Mutating a minibinder against an ABC transporter ATPase

The target is an ABC transporter ATPase from Bacteroidota, possibly just one domain of it.

Target sequence: MYLPIEQMPDHSRVWVYQANRPFTAPETQAIQDYLAPALTQWAAHGAGLNASFEIRFQQVIVIAVDETVNAASGCSIDASTRWFKEMGANLGIDFFDRSTAVVVGEELTLIPLAALKNNPLLSSSTPIIPLQTESLGAYRAGWLQAANTTWLQRYFA

Starting minibinder: NPLTFEFTPEQEDLFEKYLAAMENYADNGGFEEKMSEADRQIMDLMMKIMAREDKRIQREAAAQ

A model of the two together, with the target as the first chain:
């Protein structure tokens, strides 16, 4: 079942899909029009999942799933992966970009792995989107991490 | 500063393969479906290692 994200519990599992470029306004609407019915119909082992999504920085999609009704499984992650592959094909977007996302103010910039060393946008305190978000509670409490609190600290010694 | 992270020699070897896999991914136009299975496995493994180290670093910082 698709819920407003503010109704999702803190223990919800989170998946993050990072696009290789920002969305246009029509693309944002197309993403919302795809995900709302997909989450409404989302089920595992014949039972519905409580789920939501949020679009951040016009480039990142956060999926939240409540596992206490039914455990989210490899089948559930496979289903959401399929949605983002389909949307990506239709829109010409890669939703699986693994570049480092730095956030300055309200603006997201992707730094490719080969460009991390000595990058002027990357300093010890630079906020980044973490490689993994453990829960919706962690996301709400302060999603962005200082680069020096992550494996990126190797670039600052 | 106590927040320094270093890869093990085995992790440095894997990280170099991860750099090569990311370069192949960029050369293929950045579409995941064109990524080879070998490159996908390398990227997935290295991403898990880095995510685990992030958690360790953050736990140690919080304990101080």
């Amino acid at each position: 079942m698709y819920l407003p994200i503010e109704q999702m519990p803190d223990h919800s599992r989170v998946w993050v899909y990072q696009a290789n470029r920002p969305f246009t306004a029509p693309e944002t609407q197309a993403i919302q029009d795809y995900l709302a019915p997909a989450l409404t119909q989302w089920a595992a082992h014949g039972a519905g999942l409580n789920a939501s999504f949020e679009i951040r920085f016009q480039q990142v999609i956060v999926i939240a799933v409540d596992e206490t009704v039914n455990a989210a499984s490899g089948c559930s992650i496979d289903a959401s992966t399929r949605w983002f592959k389909e949307m990506g094909a239709n829109l010409g977007i890669d939703f699986f970009d693994r570049s480092t996302a730095v956030v300055v103010g309200e603006e997201l910039t992707l730094i490719p792995l080969a460009a991390l060393k000595n990058n002027p946008l990357l300093s010890s305190s630079t906020p980044i989107i973490p490689l993994q978000t453990e829960s919706l509670g962690a996301y709400r409490a302060g999603w962005l991490q200082a680069a020096n609190t992550t494996w990126l600290q190797r670039y600052f010694a | 500063n106590p927040l320094t992270f270093e890869f093990t020699p085995e992790q440095e070897d894997l990280f170099e393969k991860y750099l090569a896999a990311m370069e192949n991914y960029a050369d293929n136009g950045g579409f995941e479906e064109k990524m080879s299975e070998a490159d996908r496995q390398i990227m997935d493994l290295m991403m898990k290692i880095m995510a685990r180290e992030d958690k360790r670093i953050q736990r140690e910082a919080a304990a101080q």

All structures and outcomes here are computed predictions, and none has been tested in the laboratory.

The first mutant combines L3H and M50V. Binder Leu3, in the N-terminal loop, makes a backbone hydrogen bond to target Gln153, while Met50, in the second helix, packs against target Leu131 and Trp151. The mutant ranks far lower than the start, which remains the working design. It cannot be placed reliably on the target. Valine is short and a poor helix former, so it may fail to fill the space methionine occupied, although His3 could also be responsible.

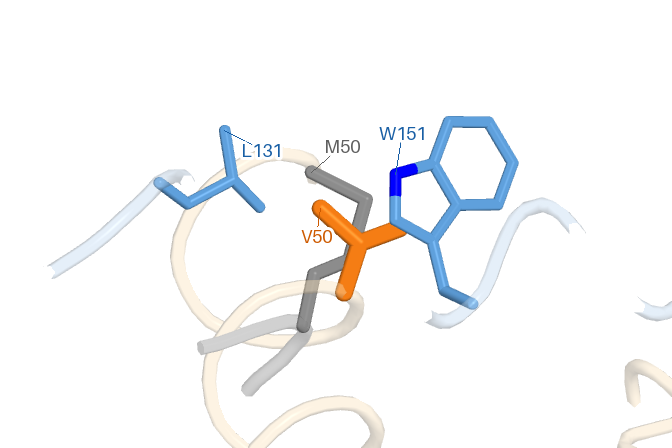
M50V beside target Leu131 and Trp151, with the old side chain in gray, the new one in orange and target residues in blue. In every panel, a dashed line is a polar contact in that particular model; the description keeps to bonds found in a majority of the models.

Next come E32D and D54Y. Binder Glu32, in the loop between the helices, rests on target Phe96. Asp54, in the second helix, lies against target Thr150 and hydrogen bonds to the backbone of Trp151. The modelled interaction gets much weaker, and no dependable binding mode emerges. A bulky tyrosine is unlikely to reproduce the short carboxylate's bond to the backbone, but the shortening of residue 32 is not tested separately.

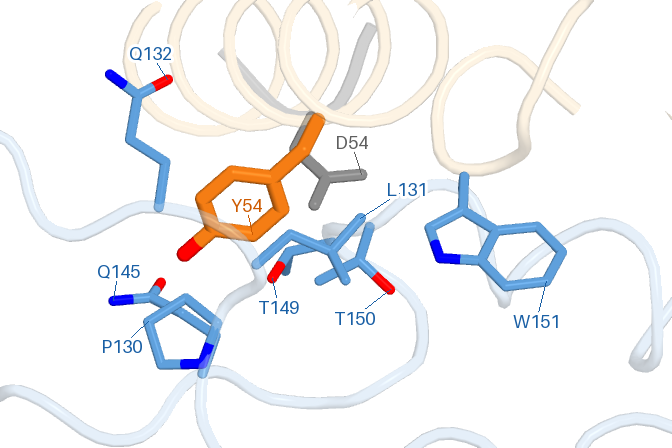
D54Y, laid onto the earlier design's pose, near target Thr149, Thr150 and Trp151.

Q58T changes a residue late in the binder's second helix, where glutamine packs on target Thr149 and hydrogen bonds to its backbone. This mutant ranks worse. Thr58 bonds to target Gln145 instead, and the neighboring Ile57 loses contact with target Thr150. Binder Glu33 also ends up near the like charge of target Asp94. Threonine probably lacks the reach to hold this end of the helix as glutamine does.

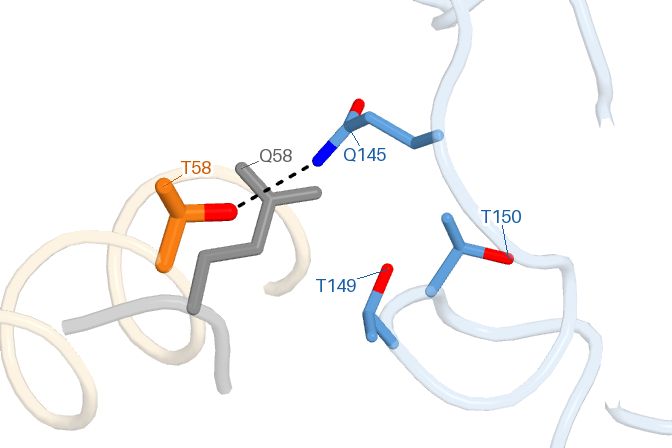
Q58T with target Gln145, Thr149 and Thr150.

F7Y and M50R both add polarity. Binder Phe7, in the N-terminal loop, sits on target Trp151 and Arg154, and Met50 contacts Leu131 and Trp151. The ranking falls sharply, and the binder's position becomes uncertain. Arginine is the likelier cause, since it brings a charge to a hydrophobic patch whereas tyrosine only adds a hydroxyl, but the pair cannot settle this.

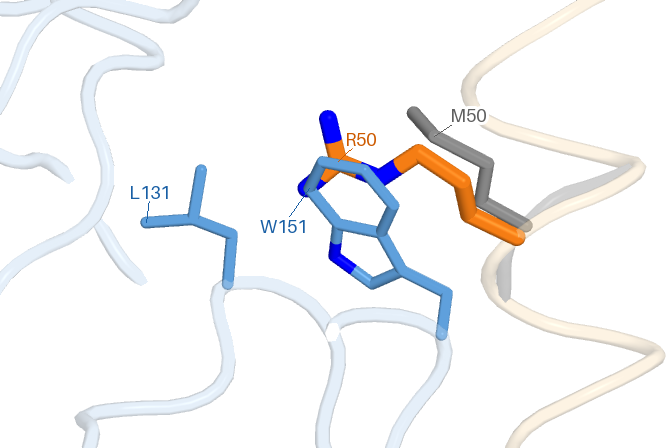
M50R next to target Leu131 and Trp151.

D44P replaces an aspartate in the binder's second helix that forms a salt bridge with target Arg98. The mutant ranks about the same and is not kept. Pro44 has no persistent contact with the target, while binder Glu32 leaves Phe96 and pairs with target Lys85. Either the original bridge is worth little or the new one compensates. Proline usually disrupts helices, and the contacts do not explain its tolerance here.

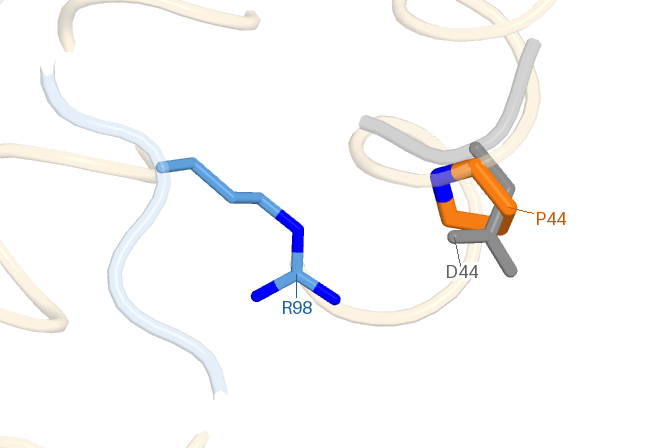
D44P beside target Arg98.

F31A and A51G trim two binder side chains. Phe31, in the connecting loop, only grazes target Ile93 and Asp94, and Ala51, in the second helix, just brushes Leu131 and Gln132. The modelled interaction is essentially unchanged, so the working design stays. Ala31 makes no lasting contact, and Gly51 remains on the fringe of the same two residues. Such light contacts apparently contribute little in this design.

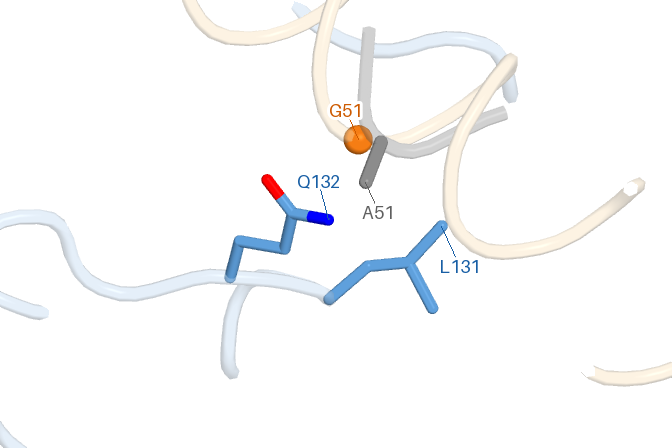
A51G near target Leu131 and Gln132.

Another mutant pairs E23K with M50L. Binder Glu23, in the first helix, has no regular partner on the target, while Met50 lies on Leu131 and Trp151. It ranks higher and becomes the working design, carrying both mutations forward. Leu50 keeps both partners, and Lys23 stays out of the interface. The connecting loop also settles onto the target, with a backbone hydrogen bond from Gly30 to target Asn20 and packing of Phe31 on target Gly92 and Ile93, although Phe7 leaves Trp151. Leucine is hydrophobic, favors helices and is less flexible than methionine, which may suit this patch. An indirect benefit from the charge reversal is also possible.

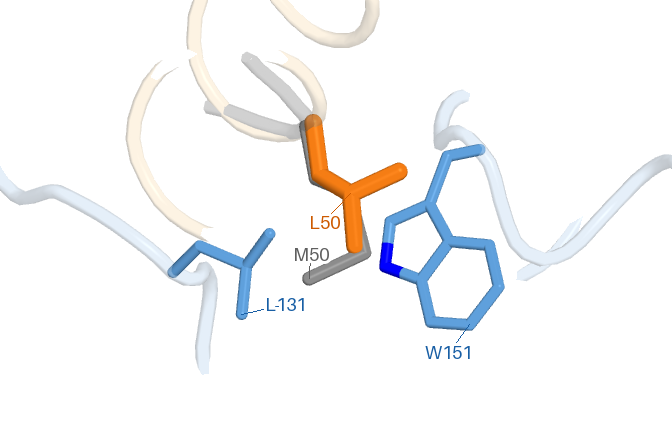
M50L against target Leu131 and Trp151.

E12R and L50F are tried on this new background. Binder Glu12, in the first helix, forms a salt bridge with target Arg154, and Leu50 packs on Leu131 and Trp151. The result ranks far worse, with no trustworthy arrangement of the complex. Arg12 would face another arginine, turning attraction into repulsion. That is a plausible explanation, though this mutant alone cannot exclude a problem with the larger ring at position 50.

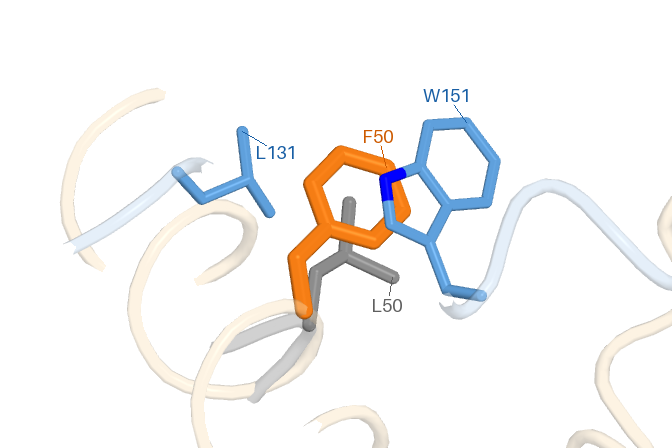
L50F, superimposed on the earlier design's pose, with target Leu131 and Trp151.

Y25F comes together with L50M. Binder Tyr25, in the first helix, hydrogen bonds to target Asp94, and Leu50 sits on Leu131 and Trp151. The modelled interaction gets weaker. Phe25 has no hydroxyl to offer Asp94 and only skims target Phe96 and Arg98. Met50 retains the same partners, but the binder's connecting loop loses its hold on Asn20 and Gly92. The missing hydrogen bond, the return to methionine, or both could account for the decline.

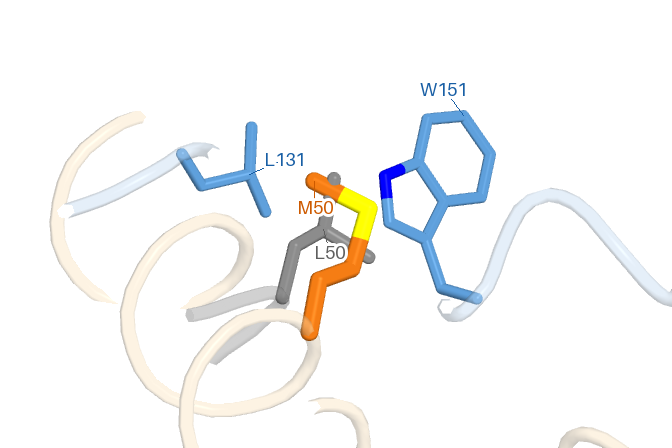
L50M beside target Leu131 and Trp151.

I57L and E60A alter the far end of the binder's second helix. Ile57 packs on target Thr149 and Thr150, and Glu60 makes no consistent contact. This mutant ranks better, and both mutations enter the working design. Leu57 keeps the two threonines and also reaches target Gln153, while Ala60 stays clear of the target. The gain comes even though the connecting loop again lets go of Asn20 and Gly92. Leucine may fit this surface better, and both new residues favor helices, so the credit cannot be divided.

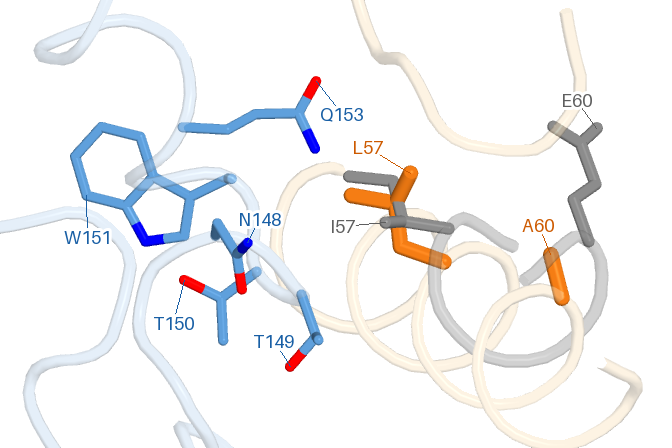
I57L and E60A near target Thr149, Thr150 and Gln153.

The next pair is F15M and L50F. Binder Phe15, in the first helix, spans target Leu113 and Trp151, and Leu50 contacts Leu131 and Trp151. The mutant ranks much lower. Met15 still reaches Leu113 but loses Trp151, whereas Phe50 keeps both of its partners. New hydrogen bonds from binder Tyr25 and Gln58 to the target backbone do not make up the difference. The lost aromatic contact with the tryptophan is the likeliest cause.

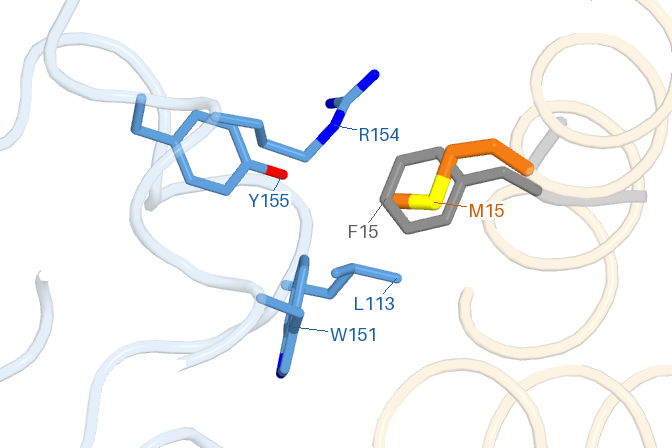
F15M with target Leu113, Trp151 and Arg154.

F15M then appears with E12M, replacing both the binder's ring on target Leu113 and Trp151 and its salt bridge partner for Arg154. The modelled interaction is far weaker, and the binder finds no well-defined position. Methionine supplies neither a flat aromatic face nor a negative charge. The result fits a role for both residues, although F15M might be enough to explain it.

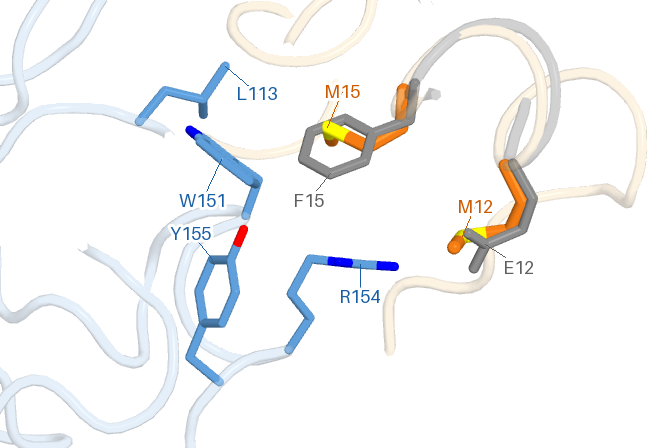
F15M and E12M, laid onto the earlier design's pose, near target Leu113, Trp151 and Arg154.

L19F and L50F exchange two binder leucines for rings. Leu19, in the first helix, touches target Leu113, while Leu50 rests on Leu131 and Trp151. The ranking holds roughly steady, and neither mutation is adopted. Phe19 adds a contact with target Ala114, and Phe50 keeps the existing partners. Phenylalanine can therefore be accommodated at position 50, at least alongside Phe19. This points to E12R and F15M as the main causes of the earlier drops with L50F.

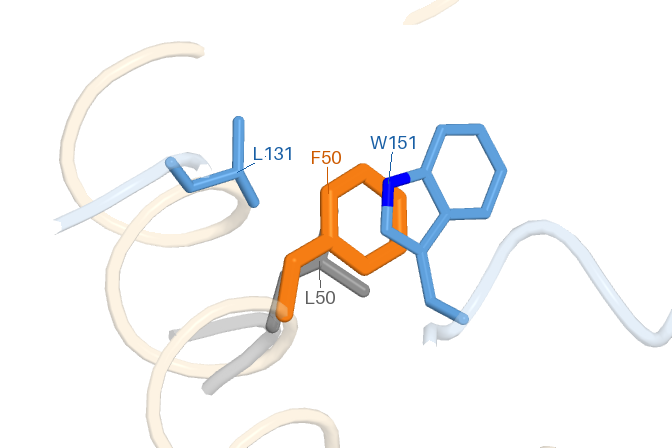
L50F against target Leu131 and Trp151.

K55R changes a lysine in the binder's second helix that packs against target Glu134 and forms a salt bridge with it. The mutant ranks no better or worse to any clear degree, so lysine stays. Arg55 preserves both interactions and adds a hydrogen bond to target Gln132. Either long, positive side chain seems to serve, and an extra hydrogen bond need not improve a design.

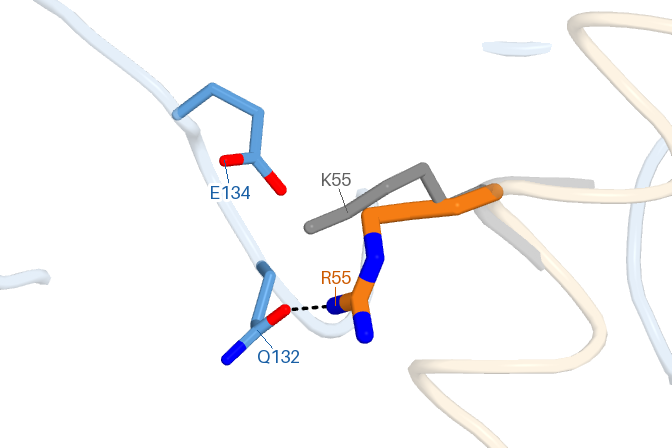
K55R with target Gln132 and Glu134.

F7M targets the binder's N-terminal loop, where Phe7 now lies only against target Arg154. The modelled interaction stays about as strong, and the working design is unchanged. Met7 takes over that contact, and binder Phe15 also reaches Arg154. A long nonpolar side chain appears sufficient here, with no need for a ring.

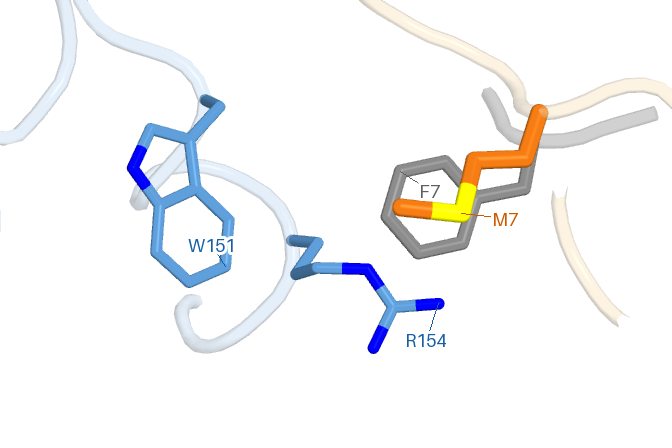
F7M near target Trp151 and Arg154.

L57E and Q58N change adjacent residues in the binder's second helix. Leu57 covers target Thr149, Thr150 and Gln153, and Gln58 leans on Gln145. The mutant ranks far lower and has no convincing placement on the target. Glutamate puts a charge where nonpolar side chains have packed well, and asparagine shortens position 58, as the unfavorable threonine did. Either change could be costly.

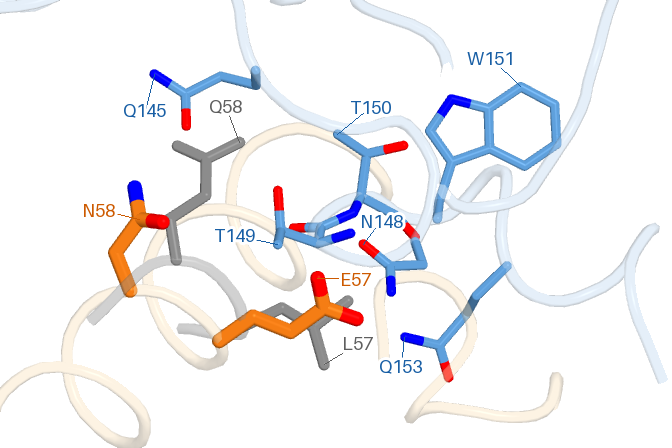
L57E and Q58N, superimposed on the earlier design's pose, with target Gln145, Thr149, Thr150 and Gln153.

F5L and F7I remove both rings from the binder's N-terminal loop. Phe5 packs on target Trp151 and makes a backbone hydrogen bond to Gln153, while Phe7 contacts Arg154. The modelled interaction gets much weaker, leaving the binding mode unresolved. Since methionine is tolerated at position 7, suspicion falls on the loss of the Phe5 ring from Trp151. Isoleucine branches close to the backbone, however, and may fit where methionine does only poorly.

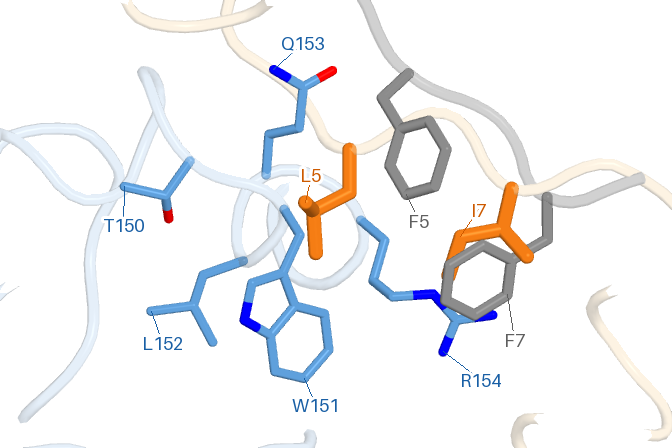
F5L and F7I, laid onto the earlier design's pose, near target Trp151, Gln153 and Arg154.

L19E introduces a charge in the binder's first helix, where Leu19 packs on target Leu113. The mutant ranks better and becomes the working design. Glu19 still lies against Leu113, presumably through its methylene groups, and forms no salt bridge with the target. The connecting loop regains its contacts with target Asn20, Gly92 and Ile93. Glutamate might help stabilize the helix by pairing with binder Lys23 one turn away, but the local contacts do not explain the gain.

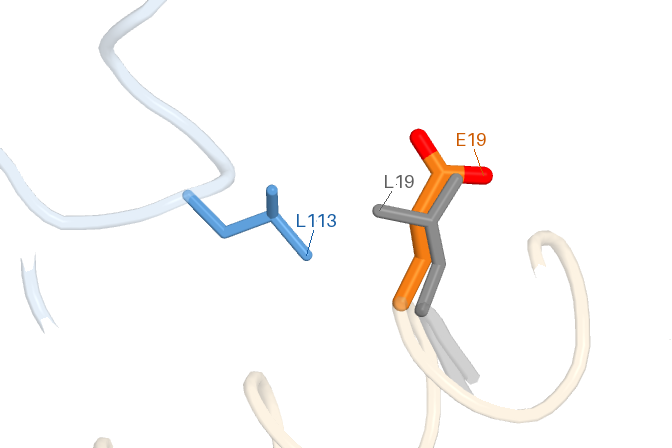
L19E beside target Leu113.

This design is the best overall. It carries L19E, E23K, M50L, I57L and E60A, ranks far higher than the start, and has a confidently predicted interface.

Final sequence: NPLTFEFTPEQEDLFEKYEAAMKNYADNGGFEEKMSEADRQIMDLMMKILAREDKRLQRAAAAQ

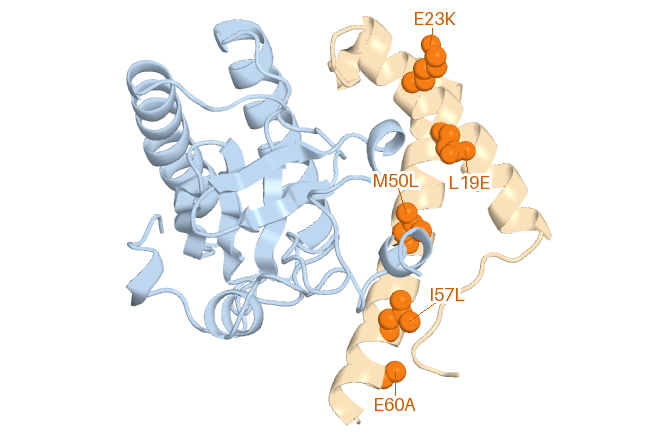
The final complex, with the target in pale blue, the binder in pale orange and the side chains that differ from the start as orange spheres.

The predictions favor a binder that surrounds target Trp151 with hydrophobic side chains: phenylalanine at binder positions 5 and 15, the latter also covering Leu113, and leucine at 50, where phenylalanine can be tolerated. They also favor leucine at 57 against target Thr149, Thr150 and Gln153. Around this core, the preferred polar residues are Glu12 opposite target Arg154, Asp54 bonded to the backbone of Trp151, Tyr25 bonded to Asp94, and a full-length glutamine at 58. The binder's N-terminal backbone bonds to Gln153, and its position 55 takes lysine or arginine beside Glu134.

There is more freedom at binder position 7, which accepts methionine, and at 44, whose salt bridge appears dispensable. Position 19 does best with glutamate despite touching a leucine. The changes to avoid are loss of the rings at 5 and 15, loss or reversal of the charge at 12, a short or charged residue at 50, bulk at 54, a charge at 57 and a shorter side chain at 58. Only the last of these is tested alone, so the others remain inferences from paired mutations.